The target was the thiosulfate oxidation carrier complex protein SoxZ, from Alphaproteobacteria.

Target sequence: MKKPPRIKLPEAINPGQIIEVKTLATHVMETGNRKDGTGKIIPRNIIHTFTATFEGEEVFSATLGSGIAANPYIAFFMKVPGPGTLTLTWLDDAGTTTVEKVPLSVA

Starting nanobody sequence, numbered sequentially along the chain: EVQLVESGGGLVQPGRSLTLSCAASGFIVSIYANGWYRQAPGKQRELVAAIEHDFITYADSVKGRFTISRDNAKNSIYLQMNSLRPEDTALYYCARLRVPGGEYKPRYWGQGTQVTVSS

Predicted structure:
Amino acid sequence: MKKPPRIKLPEAINPGQIIEVKTLATHVMETGNRKDGTGKIIPRNIIHTFTATFEGEEVFSATLGSGIAANPYIAFFMKVPGPGTLTLTWLDDAGTTTVEKVPLSVA
Amino acid sequence: EVQLVESGGGLVQPGRSLTLSCAASGFIVSIYANGWYRQAPGKQRELVAAIEHDFITYADSVKGRFTISRDNAKNSIYLQMNSLRPEDTALYYCARLRVPGGEYKPRYWGQGTQVTVSS
Repeated sequence: MKKPPRIKLPEAINPGQIIEVKTLATHVMETGNRKDGTGKIIPRNIIHTFTATFEGEEVFSATLGSGIAANPYIAFFMKVPGPGTLTLTWLDDAGTTTVEKVPLSVA
Repeated sequence: EVQLVESGGGLVQPGRSLTLSCAASGFIVSIYANGWYRQAPGKQRELVAAIEHDFITYADSVKGRFTISRDNAKNSIYLQMNSLRPEDTALYYCARLRVPGGEYKPRYWGQGTQVTVSS
């Protein structure tokens, strides 16, 4: 991705709290349905897999299709049992894996 | 279903090389931490090498001789073992790892592949 993903979390998190994690990735999300000026299909290149892990255990995942617009916004809820690292991974058709590691502190 | 299948073990002479392969299914290897462990007779399993995205860790006893790698297209991880010694003799396991408190802990194991180094 040309720009790093943007991640929004609550400022204060209590142990055991359910929080909303908001993410925005910069990506073209090329559908595979467009043709170039010569009539050839422009190959599909989408983020197809988003995975969130906390301390290496999955807390959320999503499979995206070609109907998702550019710069996909993904929000999900997770329980935060204690301090640890939230790792967010976006995998696209080009084989690019974008990783954001987000340390979570608890009050 | 998470599965890890190791291959490439065998009997080799000291100083020789082997490449171990671990084919993964049920998850995408580039998303998780994965590693190689080994268990010599009468000993506990020990971490040999781990790969987590761009970060690689080796046990001190194998640094400079072993190289871990990942092939995302084949959804596989590898262990290139050079300059093998008799003390490298062990059953080698591939594992998908949890990372509690920044420390690797196995979550899923393969069945293992035997490496025997003897003259």

All structures and binding outcomes described here were computed, and none was tested by experiment.

The first candidate carried the swaps S30G/V99W. In the starting design, which served as the reference, S30 in CDR1 grazed target T97, and V99 in CDR3 shared a backbone hydrogen bond with target E55. The computed effect on binding was unfavorable, and no reliable bound arrangement emerged. Glycine may have loosened CDR1, or tryptophan may have crowded the CDR3 contact, but the two effects could not be separated.

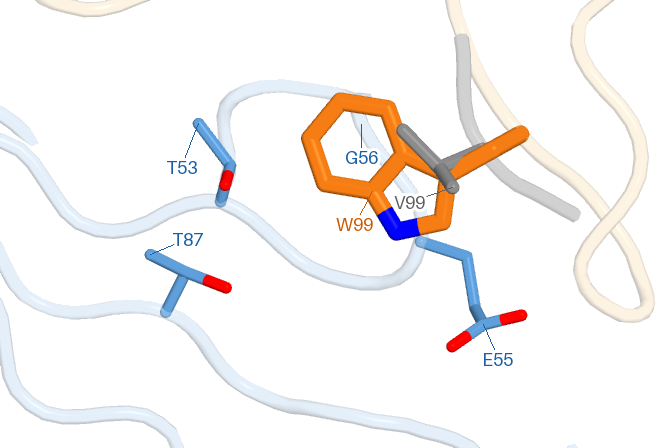
The binder's V99W swap beside target T53, E55, G56 and T87, with the old side chain gray, the new one orange and target residues blue. The close-ups each come from a single predicted structure, whose polar contacts are dashed; the text goes by what most predictions agree on, which may be fewer bonds.

H53T replaced a CDR2 histidine that rested against V99 on a strand of the target. On this prediction, the swap would make binding much weaker. The nanobody could no longer be placed with confidence, which suggested that a short, branched threonine was a poor substitute for the flat imidazole ring.

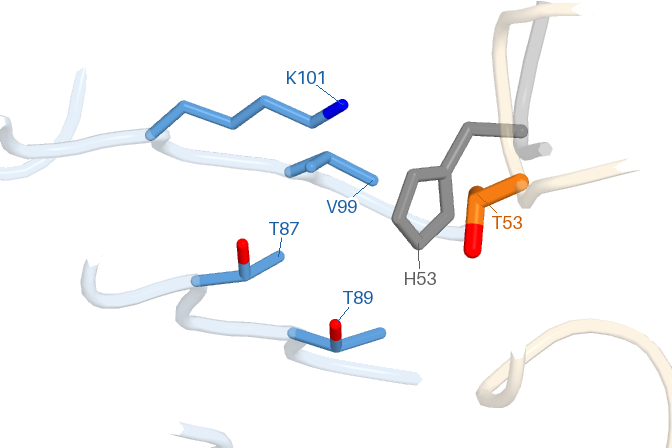
The H53T swap with target T87, T89, V99 and K101.

G101F put an aromatic side chain on a CDR3 glycine whose backbone hydrogen-bonded to target E55. The resulting binder was predicted to grip less firmly than the reference, and its position on the target was uncertain. Glycine allows close approaches and backbone angles that other residues resist, and the loop may have relied on that freedom.

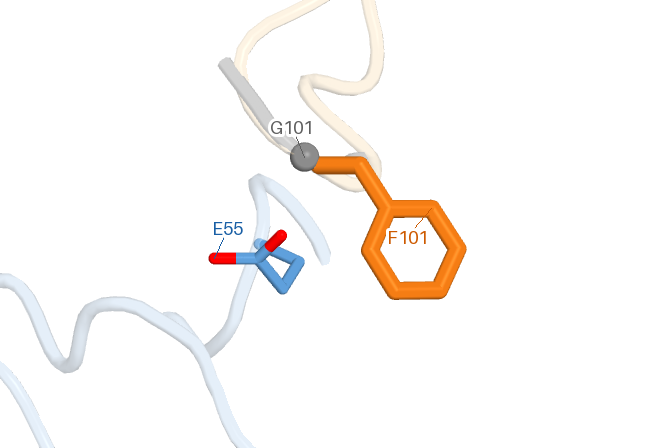
The G101F swap beside target E55.

Y32F/H53G removed the hydroxyl of CDR1 Y32, which lay against target T53 and hydrogen-bonded to target E58, along with the histidine ring that met target V99. The pair greatly weakened predicted binding and left no dependable model of the complex. Phenylalanine cannot make the tyrosine's hydrogen bond and glycine has no side chain to pack, so either loss could have contributed.

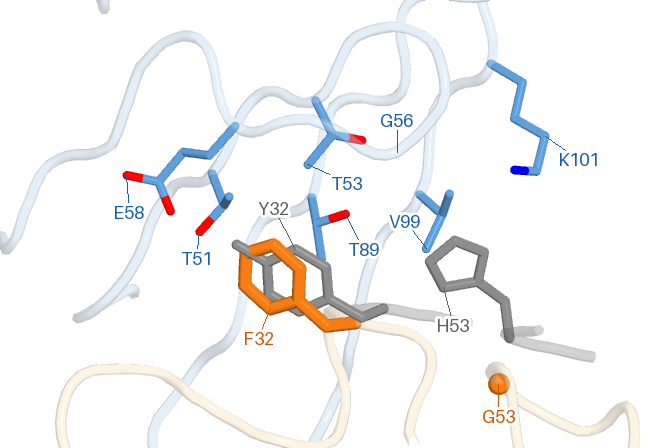
Y32F/H53G among target T51, T53, E58, T89 and V99.

V99T exchanged a methyl group for a hydroxyl at the CDR3 position whose backbone paired with that of target E55. According to the model, the swap probably enhanced recognition, and this candidate became the reference. T99 kept the backbone pairing and added hydrogen bonds to the main chain of target E55 and G56. Threonine has nearly the shape of valine, so it likely gave this target loop a polar partner without disturbing the fit.

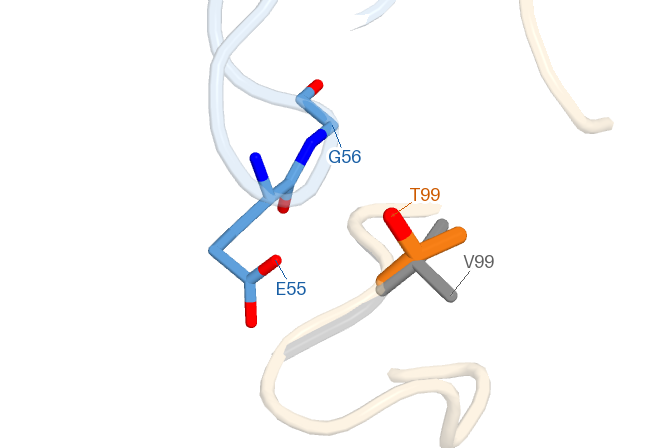
The V99T swap beside target E55 and G56.

S30V altered the CDR1 serine, which in the new reference only brushed target L91 and T97. The computed effect on binding was strongly favorable, and the swap was carried forward with T99. V30 settled against both target residues, and the binder's neighboring I31 gained contact with L91. The leucine and the threonine's methyl group offered a nonpolar surface, which valine presumably covered better than a small, polar serine could.

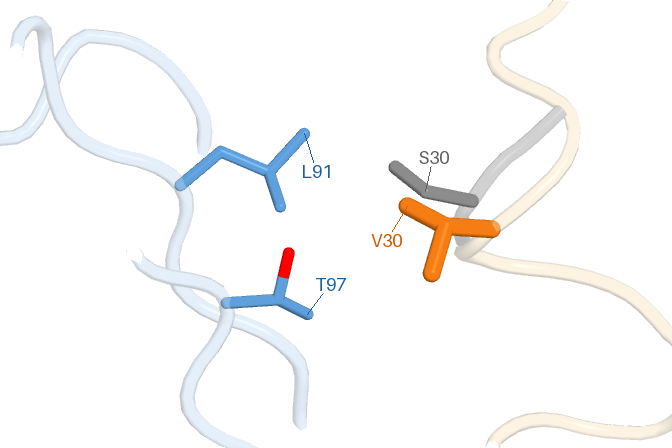
The S30V swap with target L91 and T97.

R107K exchanged one positive side chain for another in CDR3, where the arginine made only glancing contact with target E57 in the model of this reference. On this prediction, binding would be about the same, so arginine stayed. K107 lay against E57 and formed a salt bridge with it. The closer contact brought no evident advantage, perhaps because either cation could complement the glutamate.

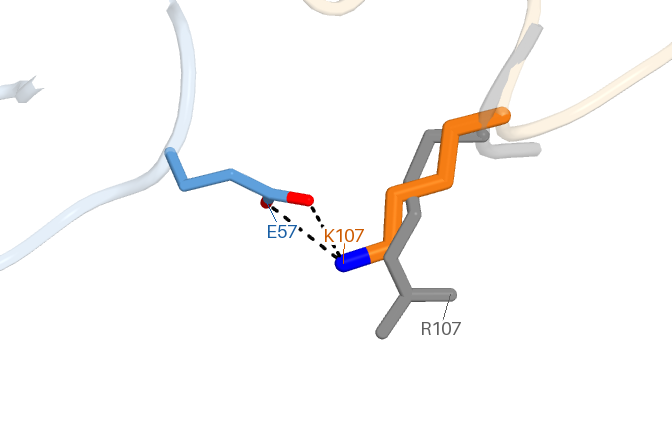
The R107K swap beside target E57.

I31V shortened a CDR1 isoleucine that sat against target T51, T89 and L91. This binder was expected to hold the target about as firmly as the reference, which kept its isoleucine. V31 still met both threonines but no longer reached L91. That contact seemed dispensable, possibly because the binder's I28 and V30 also lay near the leucine.

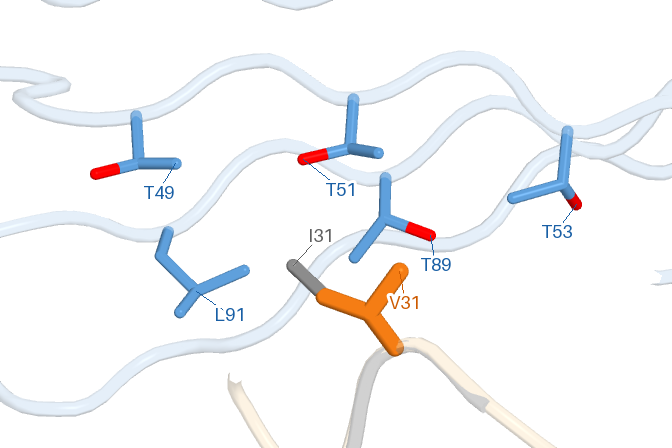
The I31V swap among target T49, T51, T53, T89 and L91.

H53W enlarged the CDR2 ring that leaned on target V99. The swap sharply weakened predicted binding. Tryptophan touched target T97 as well as V99, while in CDR3 the binder's T99 lost a hydrogen bond to the backbone of target E55. The bulky indole may have shifted the whole nanobody, gaining local contact at the expense of the fit elsewhere.

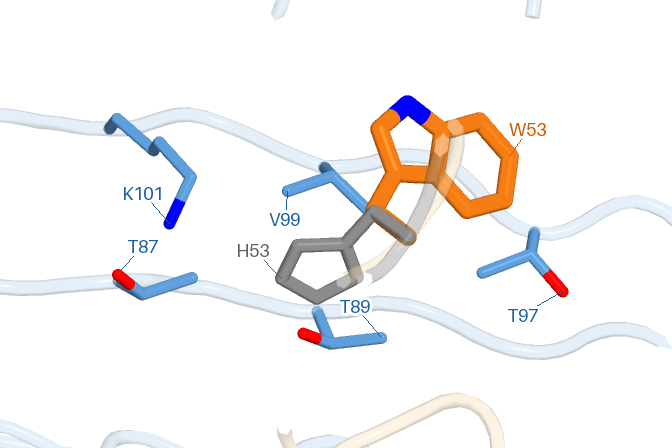
The H53W swap with target T87, T89, T97, V99 and K101.

V30N placed an amide where valine covered target L91 and T97. In the model, this probably impaired recognition. N30 hydrogen-bonded to T97, but the valine's packing was gone, and the binder's I31 lost its contact with target T89. A polar group must shed water to make such a bond, and the return was apparently too small to replace the nonpolar contact.

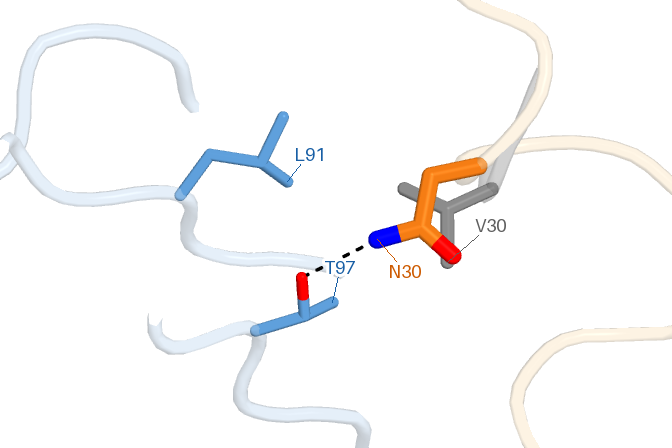
The V30N swap beside target L91 and T97.

F55S/E103K changed a phenylalanine in CDR2 and a glutamate in CDR3, neither of which had a persistent contact with the target. The computed effect was favorable, and the candidate became the reference, now carrying V30, S55, T99 and K103. Neither new residue engaged the target steadily, so the contacts did not explain the gain. The charge reversal might have suited the acidic stretch of target E55, E57 and E58, but neither swap was tested alone.

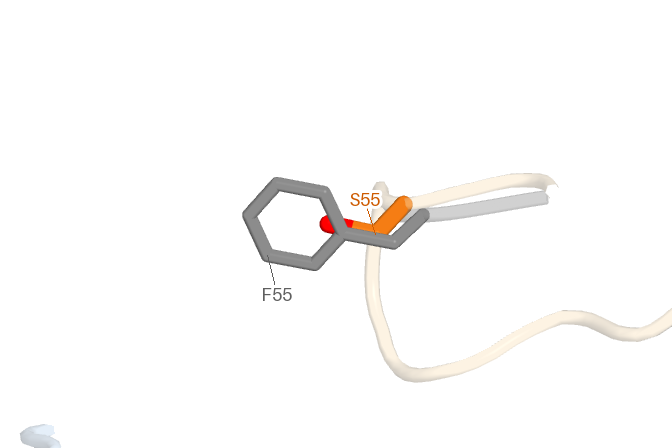
The F55S swap, with no target residue near enough to be drawn.

H53G, this time on its own, stripped away the side chain that met target V99. On this prediction, the swap would make binding weaker. G53 had no lasting contact with the target. The simplest reading was that the ring supplied useful packing, although extra flexibility in CDR2 could also have played a part.

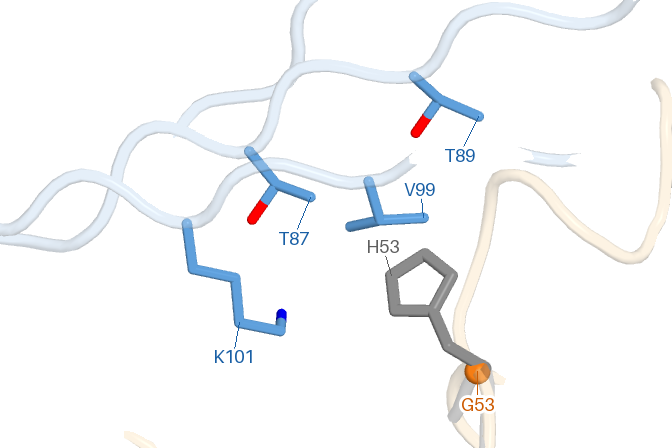
The H53G swap with target T87, T89, V99 and K101.

I28T/Y32R altered CDR1 at I28, which rested on target L91, and at Y32, which touched target T53 and bonded to E58. The pair yielded a binder predicted to grip far less firmly than the reference, with no trustworthy placement on the target. Threonine offered the leucine less nonpolar surface, and a flexible arginine may have been unable to stand in for the tyrosine ring despite the nearby glutamate. Their separate costs remained unknown.

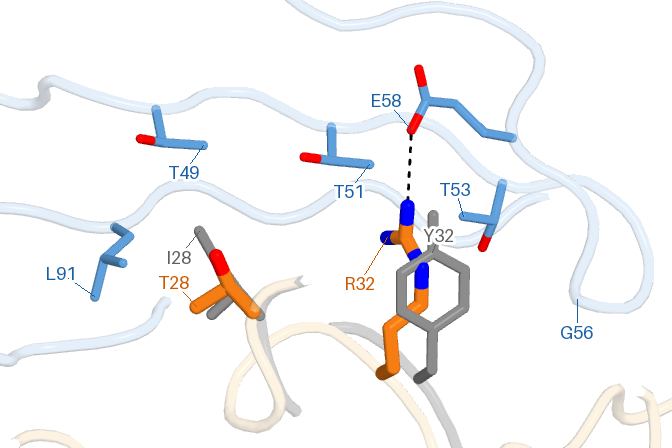
I28T/Y32R among target T49, T51, T53, G56, E58 and L91.

L97N/R107N introduced two amides into CDR3, where L97 skimmed target G56 and R107, in this reference, formed a salt bridge with target E57. Together they weakened modelled binding. N97 remained at the edge of G56, and N107 made a hydrogen bond to E57. Trading an ion pair for a neutral bond was a plausible cause, though the loss of the leucine could not be excluded.

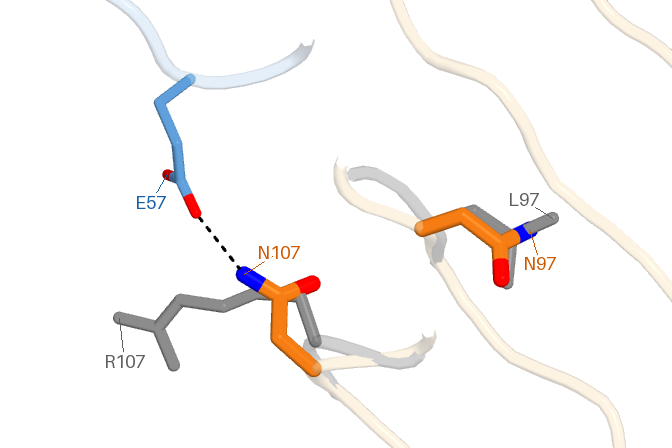
L97N/R107N with target E57.

V30Y set a large aromatic residue in place of the valine on target L91 and T97. By the model's account, it probably impaired recognition. Y30 spread across target T89, T97 and V99 and hydrogen-bonded to T97, but no longer packed against L91. Taken with serine and asparagine, this suggested that a compact nonpolar fit on the leucine mattered more than a broader reach.

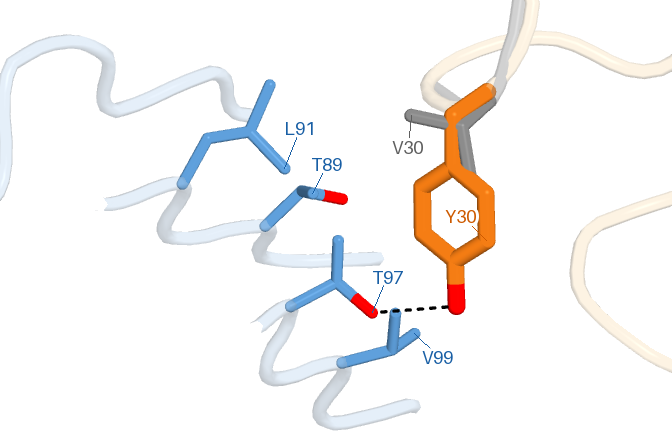
The V30Y swap among target T89, L91, T97 and V99.

Y32R/H53Q replaced the tyrosine on target T53 and E58 and the histidine on target V99 with flexible polar chains. The computed effect was strongly unfavorable, and the bound arrangement could not be established. Both new residues could form hydrogen bonds, so the loss of rigid, flat rings may have mattered more, but the damage could not be assigned to either position.

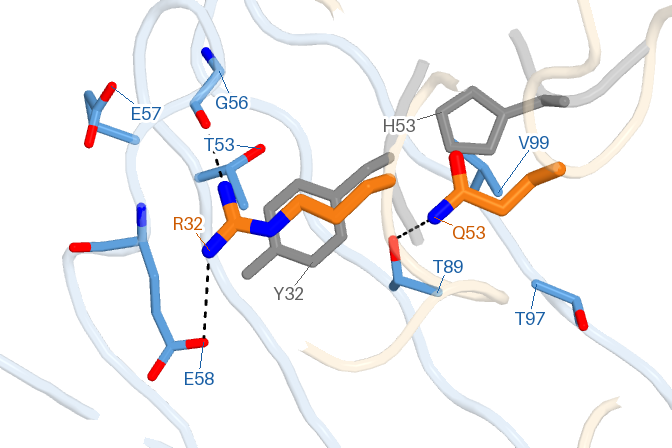
Y32R/H53Q among target T53, E57, E58, T89, T97 and V99.

H53I offered target V99 a purely hydrophobic neighbor in place of the histidine. On this prediction, binding would be much weaker. I53 still touched V99, and the binder's D54 gained a salt bridge with target K101, but its V30 lost contact with target T97. As with threonine, branching close to the backbone may have fitted poorly where a flat ring had been, and hydrophobicity alone did not appear to be enough.

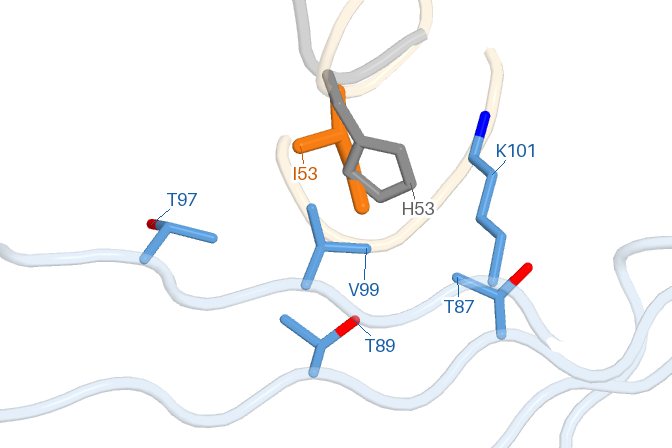
The H53I swap with target T87, T89, T97, V99 and K101.

I31D put a carboxylate at the position that nestled among target T51, T89 and L91. This binder was expected to hold the target far less firmly, and the model found no convincing way to seat it. Since the smaller valine had been tolerated, the likely problem was burying a charge on a surface with no positive partner for it.

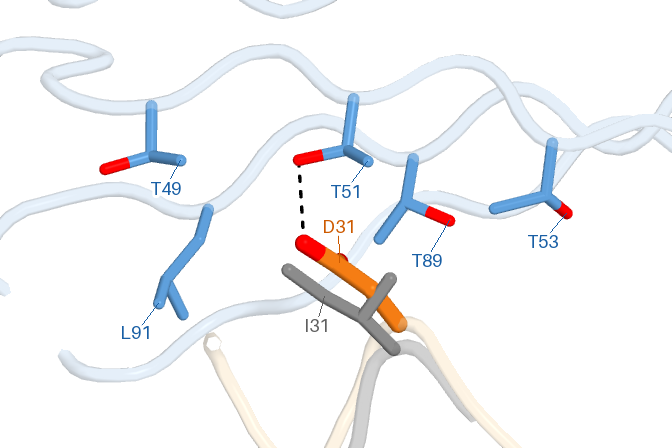
The I31D swap among target T49, T51, T53, T89 and L91.

G101Y/R107Y placed tyrosines at the glycine whose backbone bonded to target E55 and at the arginine paired with target E57. The combination greatly weakened predicted binding. Y101 kept the backbone hydrogen bond, whereas Y107 only grazed E57. The lost salt bridge probably contributed, and the earlier G101F result suggested that a ring at position 101 carried a cost of its own.

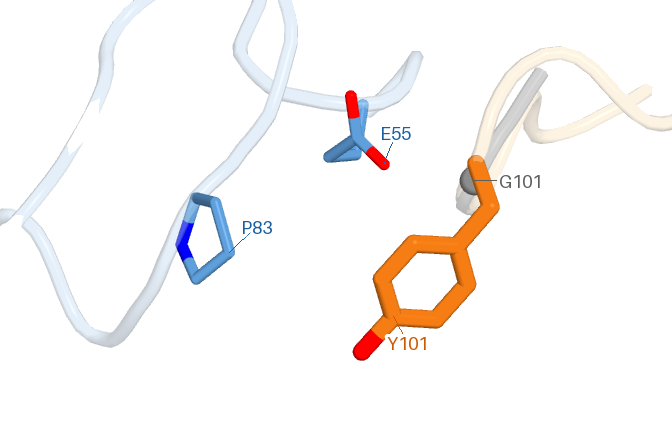
The G101Y swap with target E55 and P83.

The best design overall was the reference carrying S30V/F55S/V99T/E103K. Its predicted binding was far better than that of the starting nanobody, and its interface was modelled with confidence.

Final nanobody sequence: EVQLVESGGGLVQPGRSLTLSCAASGFIVVIYANGWYRQAPGKQRELVAAIEHDSITYADSVKGRFTISRDNAKNSIYLQMNSLRPEDTALYYCARLRTPGGKYKPRYWGQGTQVTVSS

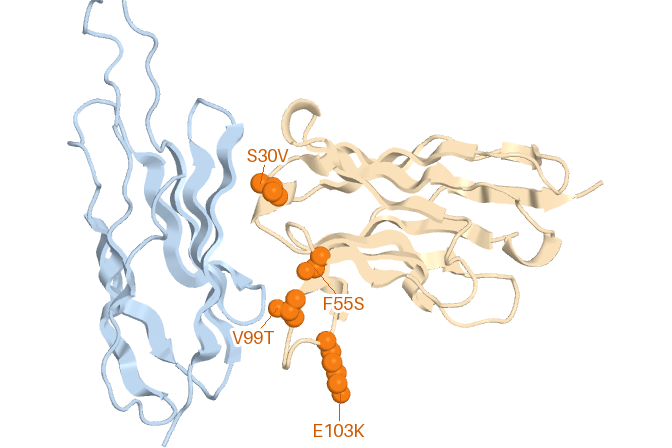
The whole final complex, with the target pale blue, the binder pale orange and the side chains that differ from the start shown as orange spheres.

Against the strands of SoxZ, the predictions favored compact nonpolar side chains in CDR1. The binder's I28 rested on target L91, its V30 covered L91 and T97, and either isoleucine or valine at position 31 served against T51 and T89. Serine, asparagine and tyrosine all did worse than valine at position 30, and aspartate at 31 was strongly disfavored. Y32 combined packing on target T53 with a hydrogen bond to E58, although it and I28 were changed only in paired swaps. In CDR2, histidine at position 53 was preferred against target V99 over every smaller, branched or larger replacement tried. The binder's E52 paired with target K101 but was never varied.

Along the acidic stretch from target E55 to E58, the predictions favored a polar, positively charged CDR3. That meant threonine at binder position 99 to bond with the target's backbone, glycine at 101, and arginine or lysine at 107 to join the unvaried R98 at target E57. S55 and K103 in the binder helped as a pair without steady contact. The changes to avoid, on these predictions, were aromatic bulk at 101 and possibly 99, probably the loss of positive charge at 107, and swaps that gained a new contact by giving up snug packing on the target's strands.